# Reading a minibinder's interface with a copper chaperone

The starting design is a helical minibinder of 78 residues, modelled against a copper chaperone from Pseudoalteromonas. Its helix 4 lies across the target's strands, helix 3 meets the neighbouring loops, and the N-terminal end adds contacts at the edge of the site.

Target sequence: MLRTTLGTLICAVSLLLSFYSAAHGELMVSEAKVRTFLPASESSVGYLTLMNHSDHDRVLKKVEVETLGRVEIHTHEHKNGMMQMRKLEELQVPAHQTLVFQPGGLHLMLFAPSQKLVAGEQLKMTLYFADGDRVFTQARIYNLLEQSQDNNSDEHQHHHH

Starting design: MNAEDVEEEVGKVKDEEGFYKFAEKAKKEIKKDLPAKVYEDFVEELEKSKEHGDREKMAESLQDGADLAGYVKEKKQQ

The predicted pose of the binder on its target:
Amino acid sequence: MLRTTLGTLICAVSLLLSFYSAAHGELMVSEAKVRTFLPASESSVGYLTLMNHSDHDRVLKKVEVETLGRVEIHTHEHKNGMMQMRKLEELQVPAHQTLVFQPGGLHLMLFAPSQKLVAGEQLKMTLYFADGDRVFTQARIYNLLEQSQDNNSDEHQHHHH
Amino acid sequence: MNAEDVEEEVGKVKDEEGFYKFAEKAKKEIKKDLPAKVYEDFVEELEKSKEHGDREKMAESLQDGADLAGYVKEKKQQ
């Protein structure tokens, strides 16, 4: 009776601590997507949303996407009244900030697919941070020909990997 | 025209005819920077979206195309 009650309390406390850490999770990635390659193009584009829930500035160093040989982080900058694209070697993610990758802003340039990307499927994406943290997410493969990919049905949830 | 300009201008379009006129303008700007074969692929894909009447997907394609074009343009300037 007492030993069982003590064991249950210890397990409950451990679960609460784990849940508290997860609920105050530091880095979250959502809405990750990668475009299929146009047949003649050596490059494609990708987007995501990156949220830093921690009290520390974080530094994104690298993004990898399954089956892609190279991924680069790019931004558009206003310079002398003109928009210019620039490759970033790293990306600062200030404490409590959300960075939205979107056309005309932060985005991924994608290269060297080892196999054909199929719209509607998913690829594992890994984000590497300067402090050694890694964040994993599934990136949805899309193109102009896909239909009903943003459906929030239970069927969509059953296709998660 | 870059992807930010596409997004801004799409927000100003009031009707279907105005959207298609804008799309043709955006295609011309994207054509300036994409290699000819890549542009042909881009247009073919864009036209298929038009056949489905999906203006939201067309706008997304134009924005993505502008990012692709921006990369090619930047590489040429290096």

Every structure and every verdict on binding here comes from computation, not from experiment. Each step makes one or more substitutions in the reference, meaning the best design so far, and is judged against it.

## Charged contacts and the rim

Problem: Binder Glu4 only grazes target His78, Met83 and Gly104, while binder Glu60 forms a salt bridge with target Lys33 and rests against Tyr142. What does E4Y/E60V do?

Solution: Computed binding goes down sharply, and the variant has no reliable placement on the target. Valine cannot keep the salt bridge, and tyrosine may crowd the rim. Either could be responsible.

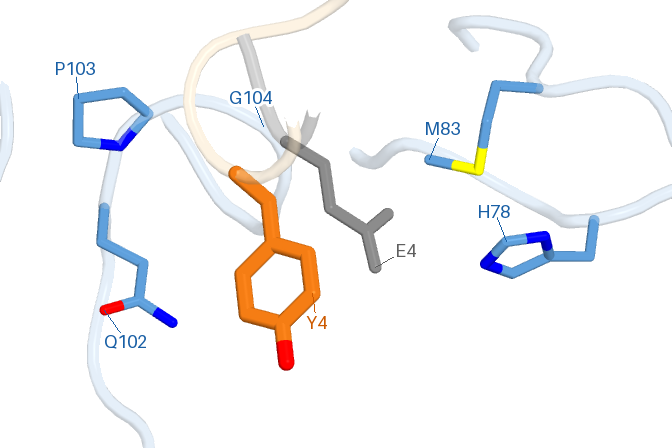
E4Y laid onto the reference pose, with the old side chain gray, the new one orange, and target residues including His78, Met83 and Gly104 blue. Dashes in these pictures mark polar contacts in a single prediction; the text goes by what most predictions agree on, which may be fewer bonds.

Problem: Binder Glu45 pairs its charge with target Arg35 and leans on Leu38 and Leu144. With leucines nearby, how does E45L fare?

Solution: It brings a large predicted loss and an uncertain pose. Leucine matches the nonpolar neighbours but offers Arg35 no countercharge, which suggests that the salt bridge matters more.

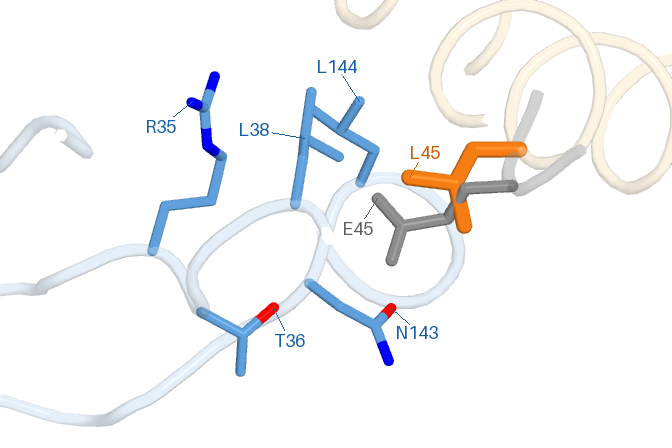
E45L beside target Arg35, Leu38 and Leu144.

Problem: Binder Ser61 hydrogen-bonds to target Arg35, and binder Gln63 lies against target Pro103. What follows from S61A/Q63M?

Solution: Predicted binding falls steeply, leaving no dependable pose. Alanine lacks the hydroxyl that engages Arg35, a plausible cost, though methionine's share cannot be separated.

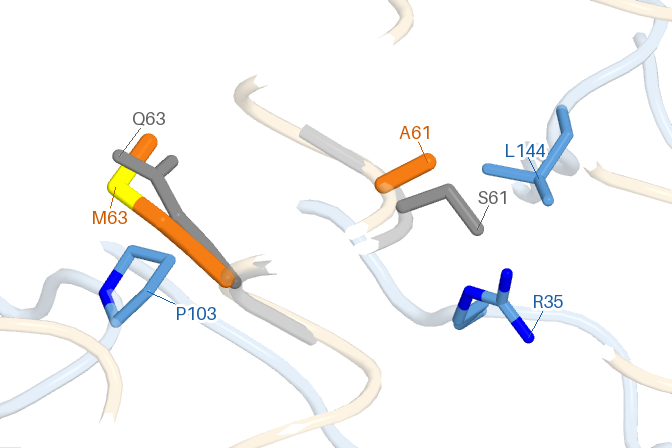
S61A/Q63M with target Arg35, Pro103 and Leu144.

Problem: Binder Ala3, in helix 1, also touches target Pro103. Does the larger side chain of A3H make a difference?

Solution: Computed binding is about level, and the reference stays. Histidine finds no lasting partner on the target, so the alanine's contact probably contributes little.

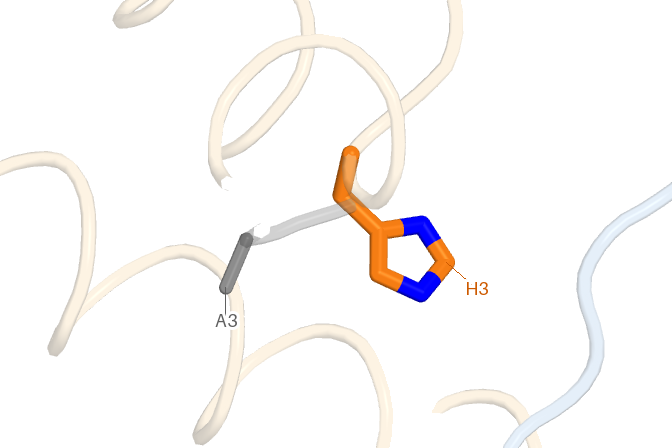
A3H with the old binder laid onto the new pose, and no target residue near enough to draw.

Problem: Binder Lys48, in helix 3, lies against target Leu145. What happens with K48V?

Solution: The predicted loss is large, and the binder's position becomes unclear. Valine may be too short to reach the leucine as lysine's long hydrocarbon stem can, and branching near the backbone suits a helix poorly.

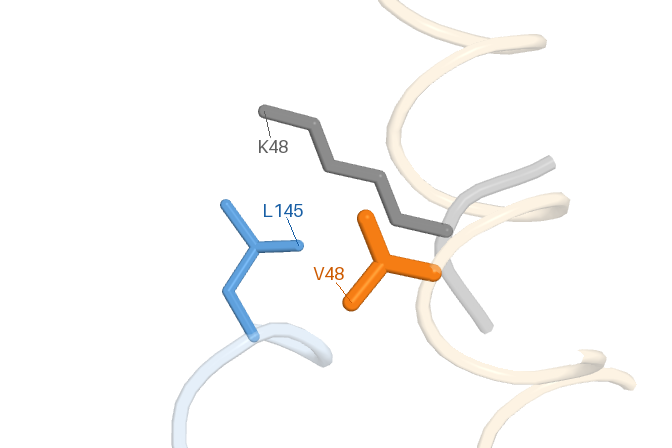
K48V next to target Leu145.

## The strand face and its flanking loops

Problem: Binder Ser61 bonds to target Arg35, and binder Leu68 covers target Ser44 and Val45. How does S61E/L68T compare?

Solution: Computed binding goes far down, with no trustworthy pose. Glutamate could in principle pair with arginine, but may crowd a site that already holds binder Glu45 and Asp64. Threonine also offers less nonpolar surface, so the cause stays open.

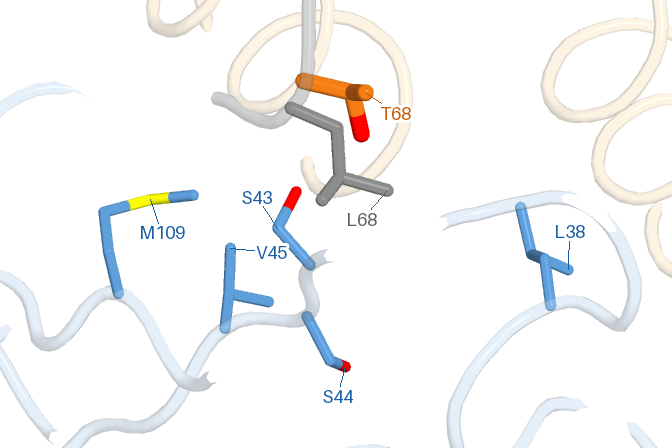
L68T laid onto the reference pose, near target Ser43, Ser44 and Val45.

Problem: Binder Asp41 hydrogen-bonds to the backbone of target Ala40 and touches Leu38 and Pro39; binder Gln63 meets target Pro103. What does D41V/Q63M bring?

Solution: A heavy predicted loss results, without a settled pose. Valine's side chain cannot make that hydrogen bond. Yet both steps containing Q63M fare badly, so methionine remains a suspect too.

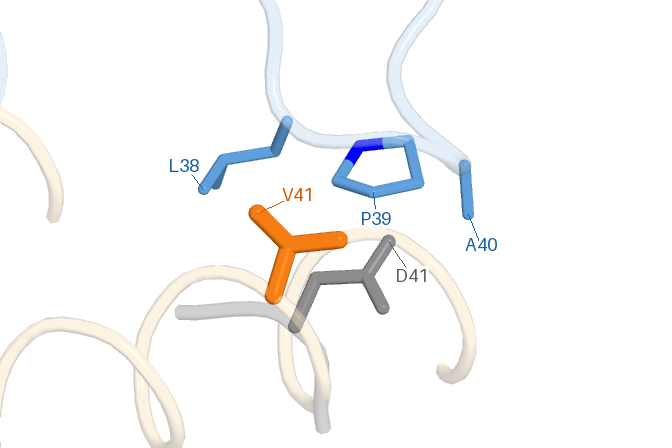
D41V laid onto the reference pose, by target Leu38, Pro39 and Ala40.

Problem: Binder Tyr71 spreads over target His74, Met109 and Phe111, while binder Ser61 engages target Arg35. What comes of S61V/Y71I?

Solution: Computed binding drops a long way, and no pose is convincing. A hydrogen bond and an aromatic ring disappear together, and helix 4 takes on two β-branched residues. Any of these changes might hurt.

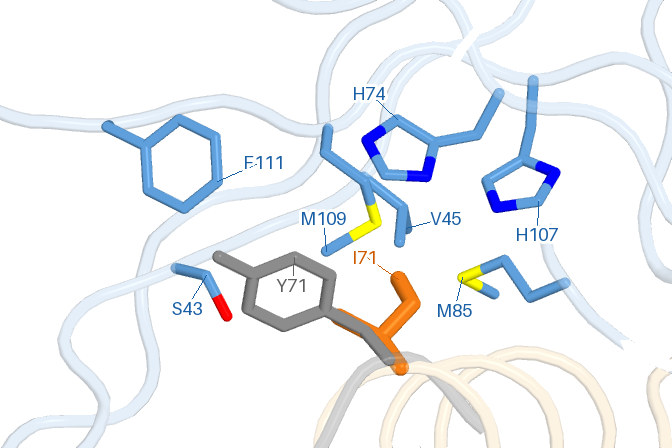
Y71I laid onto the reference pose, among target His74, Met109 and Phe111.

Problem: Binder His52 brushes target Gln147. Binder Asp67 hydrogen-bonds to target Tyr47 and the backbone of Gly104, and touches Pro103 and His107. Where does H52R/D67I lead?

Solution: It gives a large predicted gain and becomes the reference. Arg52 hydrogen-bonds to the backbone of target Leu145. Ile67 nestles among target Val45, Tyr47, Pro103, His107 and Met109, while binder Leu68 loses contact with Val45. This largely nonpolar patch may prefer isoleucine because burying a charge is costly, even with hydrogen bonds. Neither substitution can claim the gain alone.

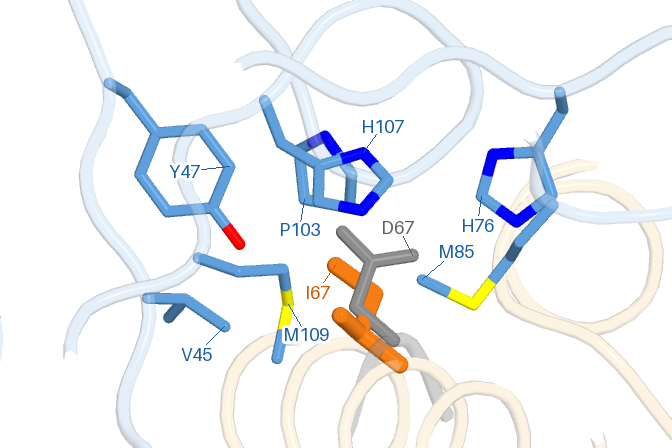
D67I amid target Val45, Tyr47, Pro103, His107 and Met109.

Problem: With H52R/D67I carried forward, binder Tyr71 still rests on target His74, Met109 and Phe111. What does Y71E do?

Solution: Computed binding goes down steeply, and the placement turns unreliable. This single substitution points to position 71 itself: a carboxylate is probably a poor replacement for a broad ring against methionine and phenylalanine.

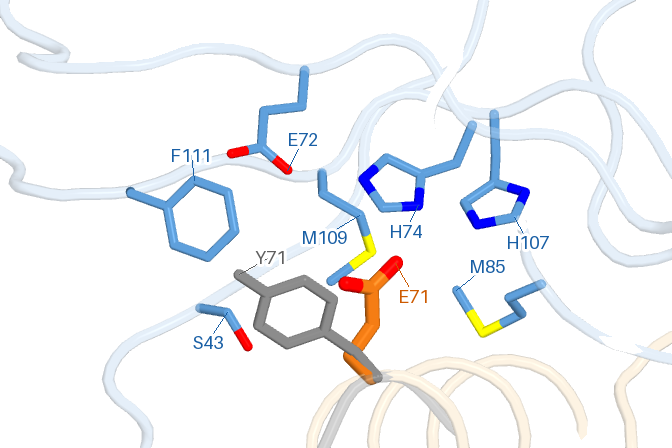
Y71E laid onto the reference pose, facing target His74, Met109 and Phe111.

## The target loops around Ala40 and Leu144

Problem: Binder Val38 sits against target Ala40 and Ser41. How much does the extra carbon of V38I matter?

Solution: It causes a large predicted loss, with no clear pose. The fit against this loop may be too close for added bulk, but the contacts do not explain so big an effect.

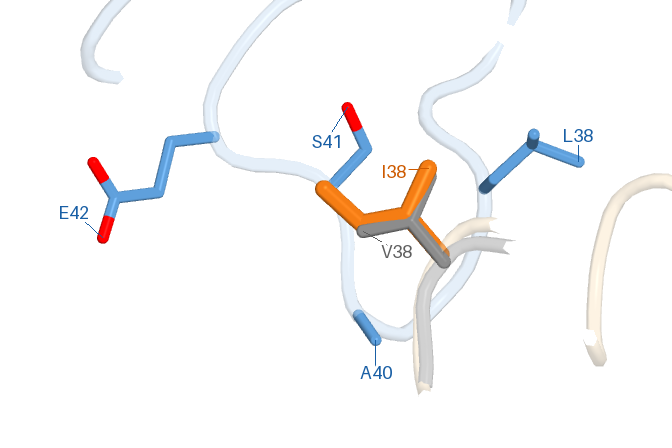
V38I laid onto the reference pose, beside target Ala40 and Ser41.

Problem: Binder Lys37 skims target Ala40, and binder Lys48 meets target Leu145. What is the effect of K37Y/K48R?

Solution: Predicted binding is far lower, and the pose is in doubt. Arginine keeps the charge but changes the shape, while tyrosine swaps a charge for a ring. Either may fit poorly, and this step cannot say which.

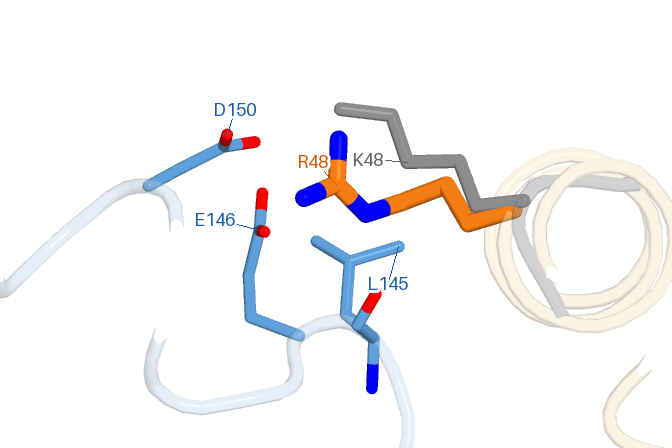
K48R laid onto the reference pose, near target Leu145, Glu146 and Asp150.

Problem: In this reference, binder Lys57 makes only glancing contact with target Asn143, Leu144 and Glu146. How does K57H fare?

Solution: Computed binding goes well down, and the binder finds no dependable position. Such faint contacts do not account for so large a loss; lysine's charge or its liking for helices may contribute.

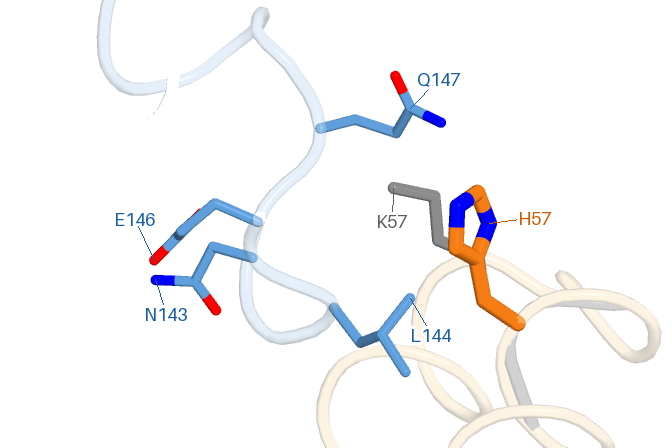
K57H laid onto the reference pose, by target Asn143, Leu144 and Glu146.

Problem: Binder Ser49, in helix 3, scarcely reaches target Leu144. What changes with S49L?

Solution: Computed binding goes up greatly, and S49L joins H52R/D67I in the reference. Leu49 presses against target Leu144 and Leu145, probably burying nonpolar surface that serine leaves uncovered. Farther off, binder Asn2 gains contact with target Met82, and binder Glu7 with target His76.

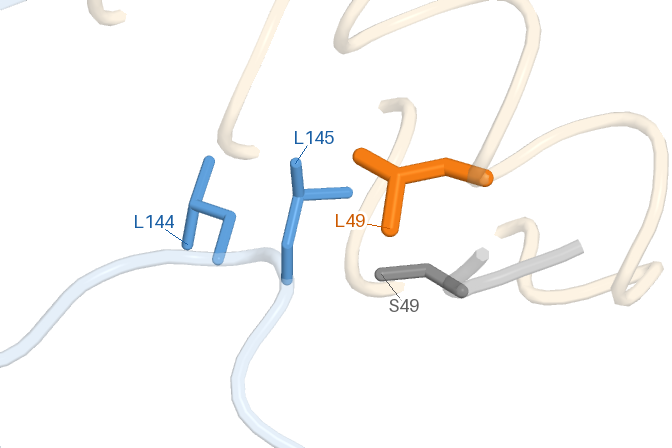
S49L against target Leu144 and Leu145.

## Along binder helices 1 and 4

Problem: Binder Glu7 hydrogen-bonds to target His76 and the backbone of Gly104, and touches Pro103. Binder Asp64 forms a salt bridge with target Arg35, hydrogen-bonds to Tyr47 and touches Val45. What does E7Y/D64F do?

Solution: Computed binding hardly moves, so the reference stands. Tyr7 keeps a hydrogen bond to target His76, and Phe64 lies against target Arg35, Leu38, Ser44 and Val45. Binder Glu8 gains a hydrogen bond to target His78, while binder Asn2 loses target Met82 and Met83, and binder Glu4 loses target His76. New packing may roughly repay the lost polar bonds, or one substitution may offset the other.

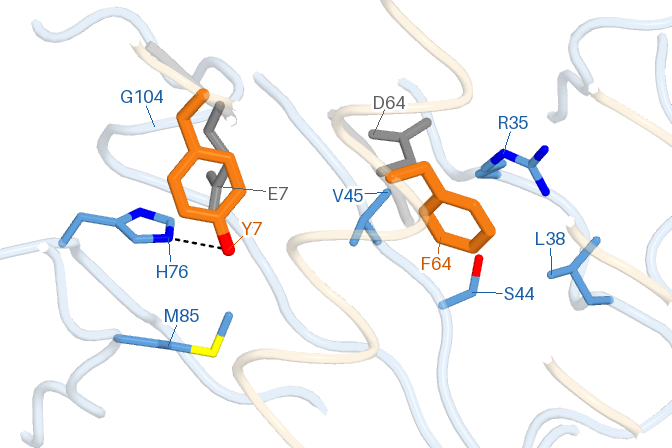
E7Y/D64F with target Arg35, Leu38, Val45, His76 and Gly104.

Problem: Binder Lys57 lightly touches target Leu144, and binder Leu68 rests on target Ser43 and Ser44. How does K57H/L68V compare?

Solution: It is a predicted loss and is not kept. His57 meets target Leu144 and Gln147, but Val68 only grazes target Ser41 and Ser43. Binder Ala3 and Asp54 pick up target Pro103 and Ser148 respectively, while binder Asn2 and Glu4 lose contacts. Valine's shorter reach may be costly, though K57H already fares badly alone on the previous reference.

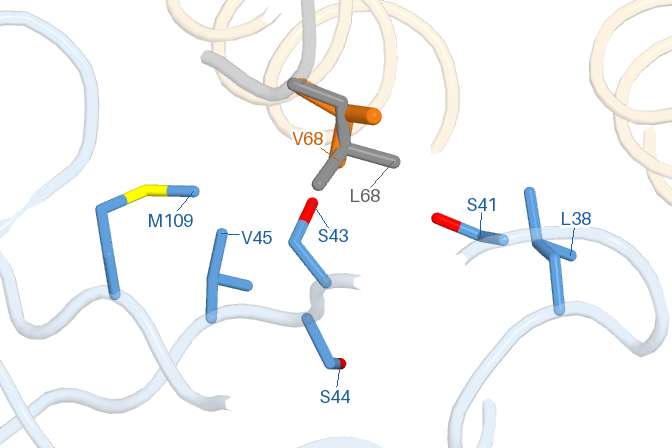
L68V near target Ser41, Ser43 and Ser44.

## The interface as a whole

The best design of the series carries S49L/H52R/D67I. It shows a large predicted gain over the start, and its interface is modelled with confidence.

Final design: MNAEDVEEEVGKVKDEEGFYKFAEKAKKEIKKDLPAKVYEDFVEELEKLKERGDREKMAESLQDGAILAGYVKEKKQQ

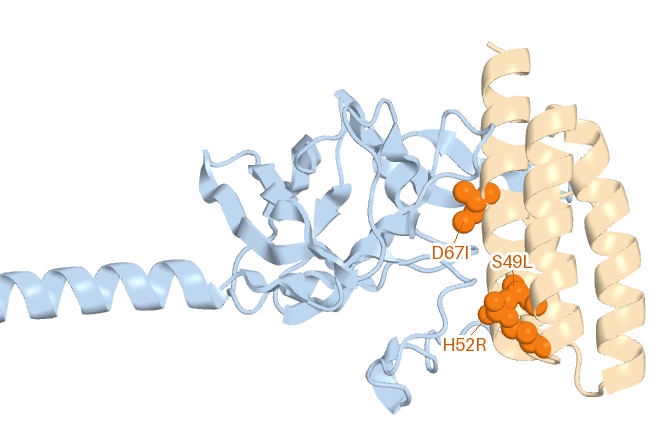
The final complex, with the target pale blue, the binder pale orange, and the side chains of S49L/H52R/D67I as orange spheres.

The predictions favor nonpolar side chains on two parts of this target. On the strand face, binder Ile67 meets target Val45, Pro103 and Met109, and the aromatic binder Tyr71 covers target His74, Met109 and Phe111. At the target's Leu144 and Leu145, they favor leucine at binder position 49, flanked by the long side chains of Lys48 and Arg52. Leu49 has support on its own, whereas Arg52 and Ile67 have it only as a pair.

Between these patches, the predictions favor an acid at binder position 45 to partner target Arg35. Binder Asp41, Glu60, Ser61, Gln63 and Leu68 are sensible to retain, although the evidence comes from paired substitutions. Position 3 tolerates histidine, and positions 7 and 64 together tolerate aromatic rings, without a predicted gain.

The changes to avoid in the binder are an acid at 71, leucine at 45, a short branched residue at 48, extra bulk at 38 and histidine at 57. Added nonpolar surface seems to help where it can reach a nonpolar patch on the target while the Glu45 salt bridge stays intact.